The target is a DUF1330 domain-containing protein.

Target sequence: MSAYWIAHVTIHDMEQYKQYMATAPQAFQKYGAKFLARGGASEVLEGQEFERHVVIEFPDMKTARECYFSPEYQLAKSKRQGCCDVMVSFVEGI

Starting nanobody, numbered sequentially along the chain: QVQLVESGGGLVQAGGSLRLSCAASGFNLSTRSLYWYRQAPGKEREWVAAIFKNGTFKRYADSVKGRFTISRDNAKNTVYLQMNSLKPEDTAVYYCNVFIRVSSDDYIHYWGQGTQVTVSA

A model of the two together, with the target as the first chain:
Amino acid sequence: MSAYWIAHVTIHDMEQYKQYMATAPQAFQKYGAKFLARGGASEVLEGQEFERHVVIEFPDMKTARECYFSPEYQLAKSKRQGCCDVMVSFVEGI
Amino acid sequence: QVQLVESGGGLVQAGGSLRLSCAASGFNLSTRSLYWYRQAPGKEREWVAAIFKNGTFKRYADSVKGRFTISRDNAKNTVYLQMNSLKPEDTAVYYCNVFIRVSSDDYIHYWGQGTQVTVSA
């Protein structure tokens, strides 16, 4: 069953966040990530507001977790620390 | 085509106030998040404040929280930075900034030319 990495981000220091965006693709490419949505136009209808939304499909939950906890992704994550509000979750597909 | 023009800088004594303006042209302010940055002599440019496209969500650097307020007037296509309780450490050139998404993770950044704020002791 596919797994979905769902991220909601509001960036308040874009200069710093660009370093994350430059670093993270190496992890996503390594773990077979397929982007289904990547910062496109969006509308928040209720709940907490976020400016940017990302949906990534992985082969399974195990692979999504391996990507997140990988040295490559953790390096990228360190570059976005303190410059954004972020929620990242995994959701198992049907 | 996209332009940002800052104004409202000047010389002020510590404890004083200034209101900076950032007039935008070439894009619709209501669809964009805008940012204030500053750069002191000999230091790297640092983020100060952000106002998101809906205007209701705002964020501030810890060093200015409680003293600075960011706001927008969509009818005038202008963003403001109200700076109260100014300190000598706030002395810098202040820039406004917008980024416009061109694809996926690619953004073009537009900067104003800056406005000087000088806070004397």
């Amino acid at each position: 069953m596919s797994a979905y990495w769902i991220a909601h981000v509001t960036i308040h220091d874009m200069e710093q966040y660009k370093q994350y965006m430059a670093t993270a693709p190496q992890a996503f490419q390594k773990y077979g990530a397929k982007f289904l949505a990547r910062g496109g136009a969006s509308e928040v209808l209720e709940g907490q507001e976020f400016e940017r939304h990302v949906v990534i499909e992985f082969p399974d939950m195990k692979t999504a977790r391996e990507c997140y906890f990988s040295p490559e992704y953790q390096l990228a994550k360190s570059k976005r620390q303190g410059c954004c509000d972020v929620m990242v979750s995994f959701v198992e597909g049907i | 085509q996209v332009q940002l023009v800052e104004s409202g800088g000047g010389l002020v004594q510590a404890g004083g106030s200034l209101r900076l303006s950032c007039a935008a042209s070439g894009f619709n302010l209501s669809t964009r998040s805008l940012y204030w940055y500053r750069q002191a002599p000999g230091k790297e440019r640092e983020w100060v404040a952000a106002i998101f496209k809906n205007g209701t969500f705002k964020r501030y650097a810890d060093s200015v929280k409680g003293r600075f307020t960011i706001s927008r007037d969509n009818a005038k296509n202008t963003v403001y930075l109200q700076m109260n309780s100014l300190k000598p450490e706030d002395t810098a050139v202040y820039y406004c900034n917008v980024f416009i998404r061109v694809s996926s993770d690619d953004y073009i950044h537009y900067w104003g030319q800056g406005t000087q704020v000088t806070v004397s002791a």

These effects are computational: modelling, not an assay, supplied every structure and decided every outcome.

K53R/F99S appeared to improve predicted binding to the target. In CDR2, K53 had rested against target E51 and hydrogen-bonded to it through its own backbone. The arginine bonded to the backbone of E51 and also reached target S42. In CDR3, serine kept the contact that F99 had made with target M14. The added bond may explain the gain, though neither substitution was tested alone. This candidate became the baseline.

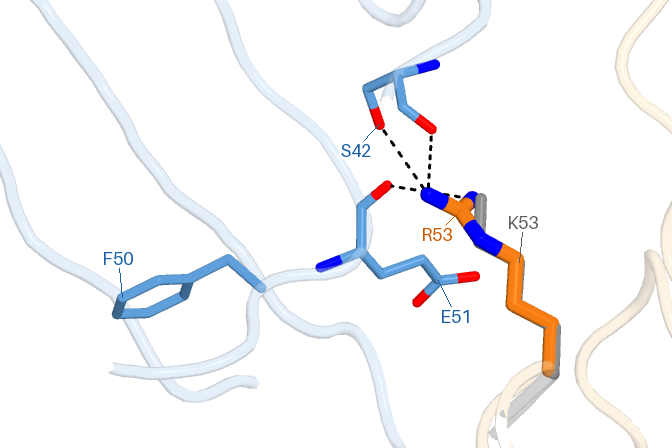
K53R beside target S42, F50 and E51, with the old side chain gray, the new one orange and target residues blue. Each close-up shows one of several predicted models, with close polar atoms joined by dashes; the text counts only contacts that most of the models share.

Owing to D105Y/Y107I, the complex was predicted to weaken sharply, and the model found no reliable pose. In CDR3, D105 had formed salt bridges with target R38 and R52 and touched M21. Y107 had lain against target M14 and M21 while hydrogen-bonding to R52. Tyrosine at 105 removed the negative charge and isoleucine at 107 removed the hydroxyl, so either loss could have mattered.

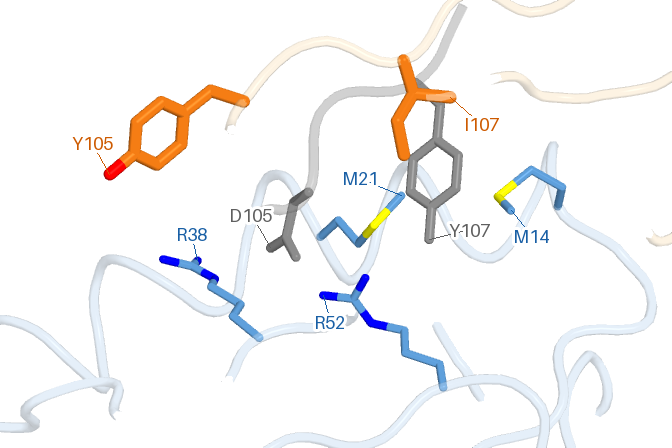
D105Y/Y107I laid onto the baseline pose, near target M14, M21, R38 and R52.

On the matter of A50N/S104T, predicted binding suffered badly, with no dependable placement of the nanobody. A50 in CDR2 had sat against target H12, while S104 in CDR3 had touched target R38 and bonded to R52 through its backbone. Asparagine may have been too large or polar beside H12, or threonine's branch may have disturbed the loop.

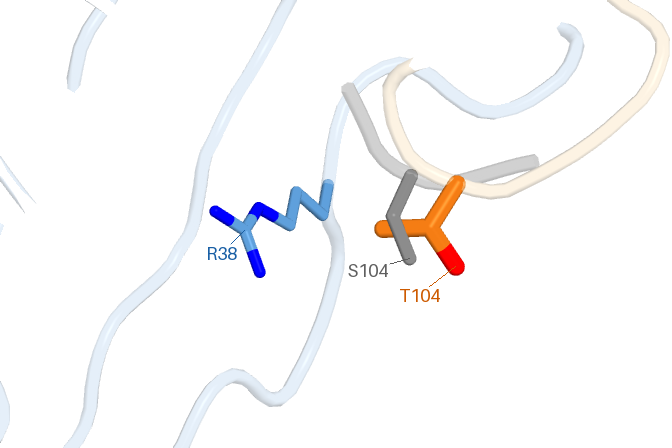
S104T beside target R38.

R53S/Y107T appeared to impair predicted binding severely, leaving the pose uncertain. Serine lacks the reach with which R53 had bonded to target S42 and the E51 backbone. Threonine was probably too short to span target M14, M21 and R52 as Y107 had. Both candidates that replaced this tyrosine lost their pose, although each carried another substitution.

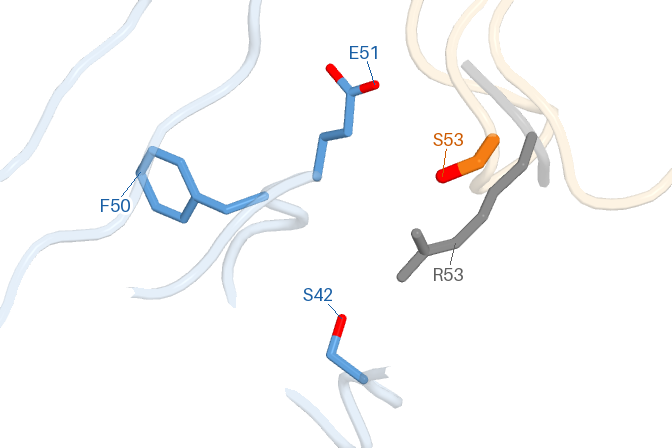
R53S laid onto the baseline pose, near target S42, F50 and E51.

Owing to S104E/D105V, the modelled complex weakened greatly and had no trustworthy arrangement. Valine could not maintain the salt bridges from D105 to target R38 and R52. Glutamate supplied a negative charge next door, where S104 had touched the same arginines, but did not rescue the candidate. The acid's exact position probably matters.

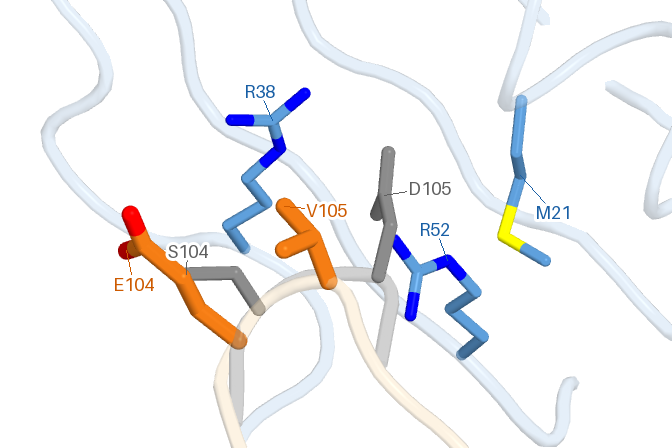
S104E/D105V near target M21, R38 and R52.

On the matter of S33R/Y35D, computed binding suffered heavily, and no convincing pose emerged. In CDR1, S33 had hydrogen-bonded to target E51, while Y35 had bonded to the target I11 backbone and leaned against H12 and M14. Arginine complements glutamate in charge but may not have fitted the serine's space. Aspartate gave up the ring and brought a negative charge toward a target loop already bearing D13.

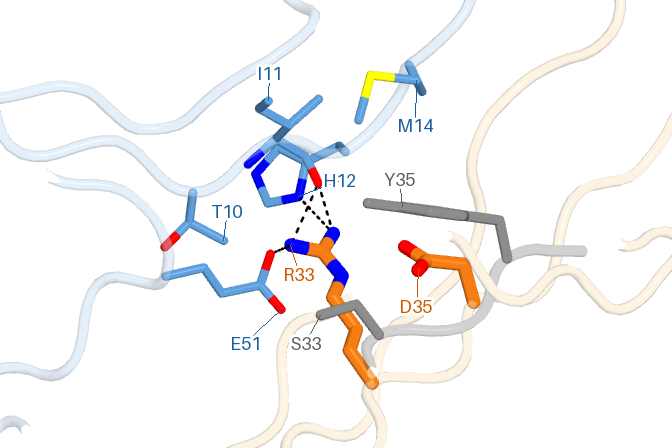
S33R/Y35D near target T10, I11, H12, M14 and E51.

F52S/R101Q appeared to have little effect on predicted binding. F52 in CDR2 had rested on target E49 and E51, whereas serine only grazed E51. R101 in CDR3 had bonded to the backbones of target R38 and G39, close to the like charge of target R52. Glutamine kept only the G39 bond but removed that repulsion, perhaps an even trade. The baseline was retained.

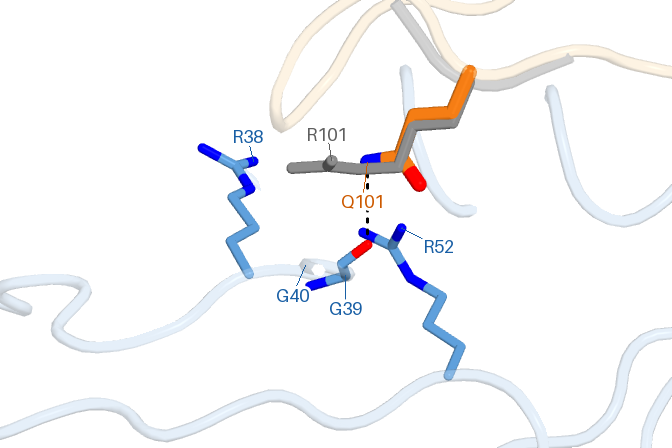
R101Q near target R38, G39, G40 and R52.

Owing to N54V/S104G, the complex was predicted to stay about as stable as before. Valine in CDR2 still touched target E49 but lost the hydrogen bond N54 had made to it. Glycine gave up the contact with target R38 while preserving the bond to R52, which used the binder's backbone and needed no side chain. Neither substitution was carried forward from this candidate.

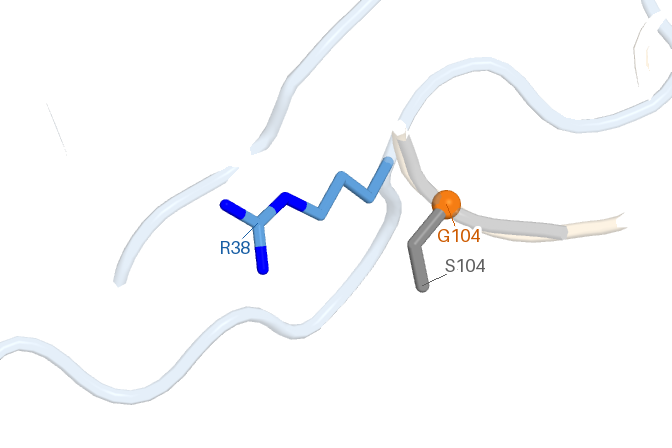
S104G beside target R38.

On the matter of F52S/F57R, predicted binding improved greatly. F57 in CDR2 had touched only target T10. Arginine lay along target T10, H12, Q48, F50 and D85, hydrogen-bonded to the E49 backbone and formed a salt bridge with D85. Its long, positively charged side chain suited this acidic surface. S52 merely brushed target T10 and E51, and F52S had brought no gain alongside R101Q, so R57 was the likelier source, possibly helped by the smaller neighbor. Both entered the baseline.

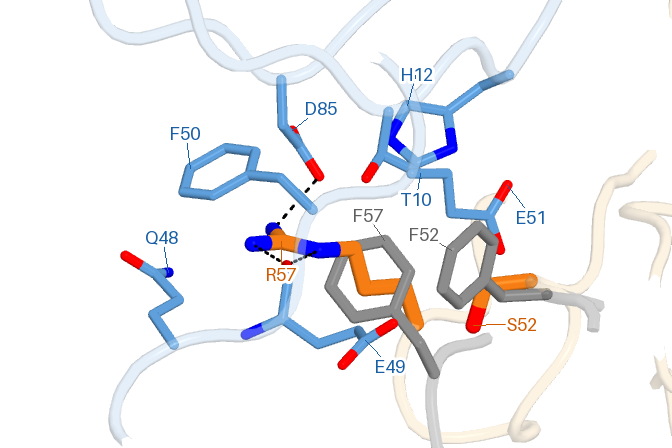
F52S/F57R near target T10, H12, Q48, E49, F50, E51 and D85.

N54V/G55R appeared to impair modelled binding substantially. Valine touched target E49 as N54 had, and position 55 in CDR2 made no lasting target contact with either residue. Nearby, binder R57 lost target T10 and F50, and binder R53 lost a salt bridge to E49. New bonds from binder S52 and R53 to target E51 did not compensate. Glycine permits backbone shapes that other residues resist, so replacing it may have distorted the loop.

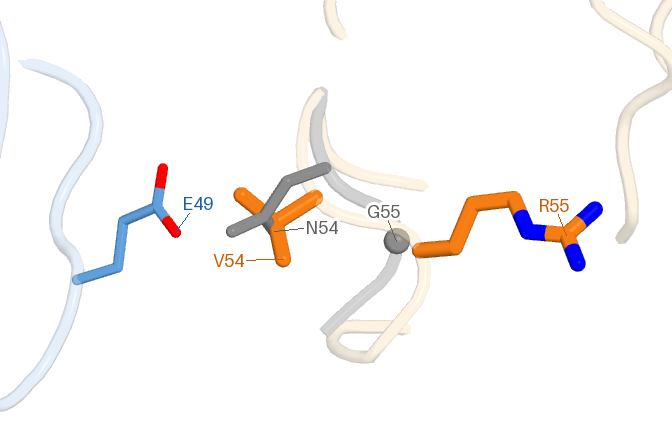
N54V/G55R beside target E49.

Owing to G55R/S104G, the complex was predicted to weaken. R55 again found no stable partner, and binder R57 again lost target F50. G104 made a backbone bond to target R52, where the baseline serine had only skimmed R38 and R52. Since S104G had been tolerated earlier, suspicion fell on G55R.

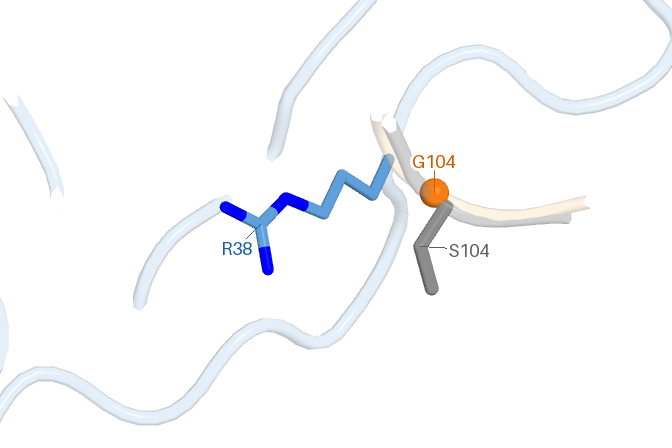
S104G next to target R38.

On the matter of S104G/H109S, computed binding improved. G104 once more made its backbone bond to target R52. In CDR3, H109 had leaned on target M14 and K18, whereas serine hydrogen-bonded to E15 and K18. A small hydroxyl that can both donate and accept plausibly suited these oppositely charged helix residues, although H109S was not tested alone. This candidate became the baseline.

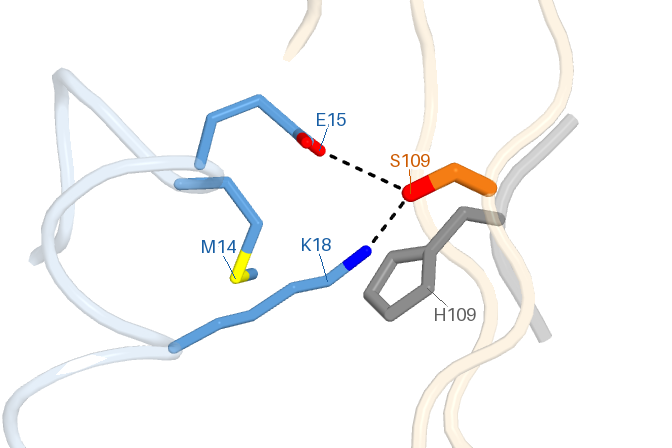
H109S near target M14, E15 and K18.

G55R/I108E appeared to impair predicted binding. Neither position 55 nor position 108 in CDR3 held a persistent target contact before or after. Binder N54 gained a hydrogen bond to target E49, but binder R57 lost Q48 and F50, again suggesting an indirect disturbance of CDR2.

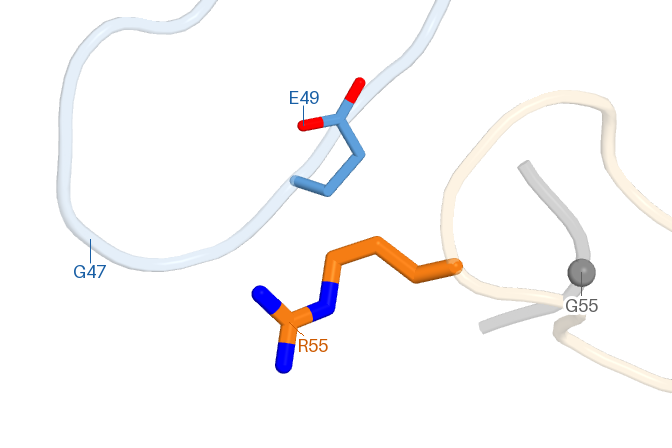
G55R near target G47 and E49.

Owing to N54V/G55R, now applied to the newer baseline, the modelled complex weakened markedly. This time R55 touched target E49, and V54 touched both E49 and E51. Binder R53, R59 and S99 also gained hydrogen bonds, yet binder R57 lost target T10, Q48 and F50. The seating of R57 seemed to matter more than those additions.

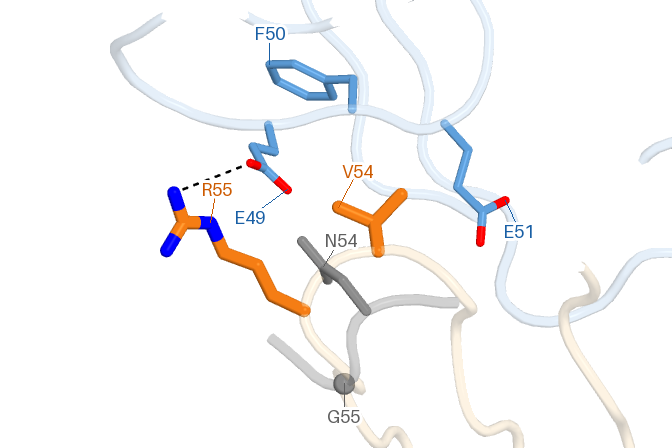
N54V/G55R near target E49, F50 and E51.

On the matter of T31E/R101Q, predicted binding was essentially unaffected. Position 31 in CDR1 had no regular target contact as threonine or glutamate. Q101 again kept the bond to the target G39 backbone, while shedding both the R38 bond and the repulsion from R52. A positive charge at 101 thus seemed dispensable, but the baseline stayed unchanged.

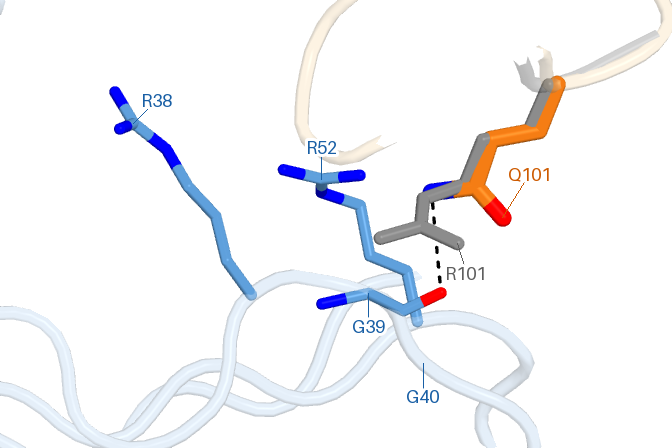
R101Q beside target R38, G39, G40 and R52.

R59L/R101K appeared to impair computed binding. Leucine in CDR2 kept the contact with target H12 but lost R59's salt bridge to D85. Lysine preserved both bonds to the backbones of target R38 and G39, making the lost bridge the likelier cause. The interface also shifted: binder Y35 lost its bond to target I11 and binder A50 left H12, while CDR2 gained bonds to target S42 and E49.

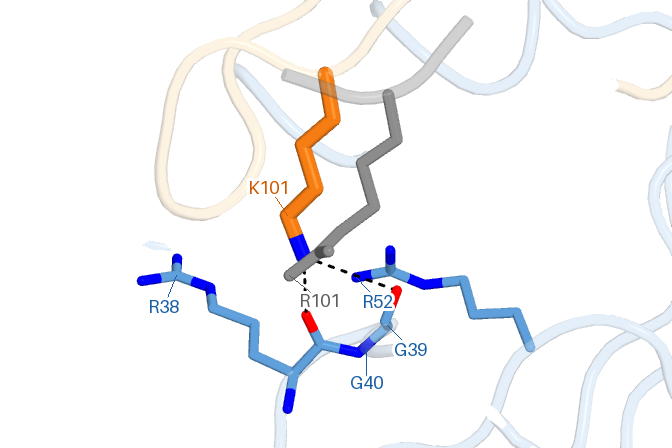
R101K near target R38, G39, G40 and R52.

Owing to R59Q/G104F, the complex was predicted to weaken. Glutamine, like leucine, touched target H12 without bridging to D85. Phenylalanine kept the backbone bond to target R52 and added contact with R38, so position 104 could accommodate bulk. Binder N54 also lost target E49, and binder R57 lost F50. The result again pointed toward a need for charge at 59, without isolating it.

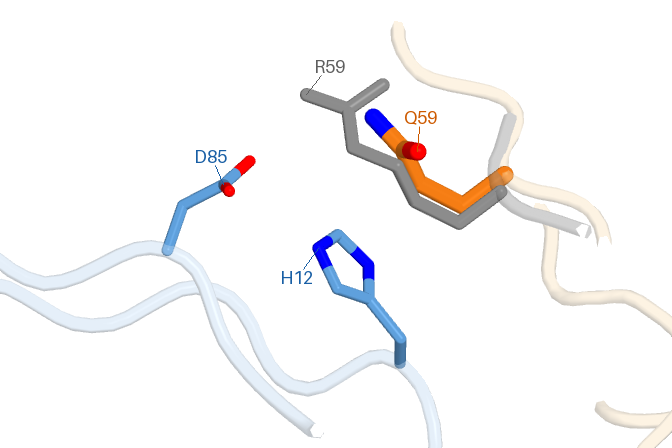
R59Q near target H12 and D85.

The best design carried F52S/K53R/F57R/F99S/S104G/H109S. It had a confidently modelled interface and was predicted to bind far better than the starting nanobody.

Final sequence: QVQLVESGGGLVQAGGSLRLSCAASGFNLSTRSLYWYRQAPGKEREWVAAISRNGTRKRYADSVKGRFTISRDNAKNTVYLQMNSLKPEDTAVYYCNVSIRVSGDDYISYWGQGTQVTVSA

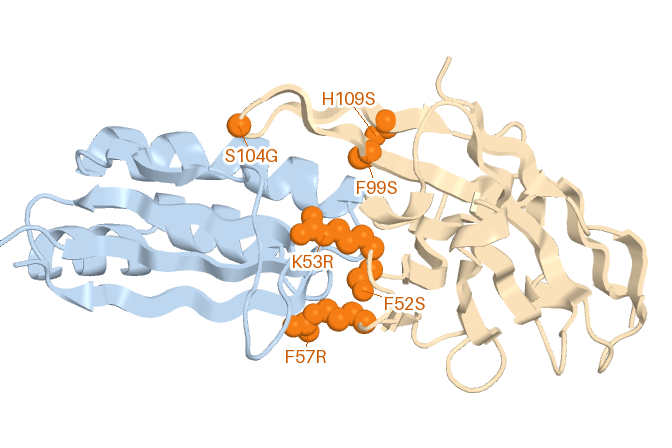
The whole final complex, with the target pale blue, the binder pale orange and side chains that differ from the start as orange spheres.

The predictions favor a binder that matches the target's separate charged patches. On the acidic side, they favor arginines at binder 57 and 59 pairing with target D85, with R57 also lying along T10, Q48 and F50, and a long basic residue at 53 beside target E49 and E51. On the basic side, they favor aspartate at binder 105 against target R38 and R52, and tyrosine at 107 covering M14 and M21 while bonding to R52.

The modelled interface also relies on binder Y35, A50 and the untested framework residues Y37, W47 and W111 around target I11 to E15. Small polar side chains suit binder 33, facing target E51, and 109, facing E15 and K18. Serine suffices at 52 and 99, as does glycine at 104, while 101 accepts arginine or glutamine.

The predictions argue against removing the charge at binder 59 or 105, shortening Y107, or placing arginine at 55. Because substitutions came in pairs, these warnings rest on recurring patterns: every candidate carrying G55R fared worse, and every one loosened R57's hold on target F50.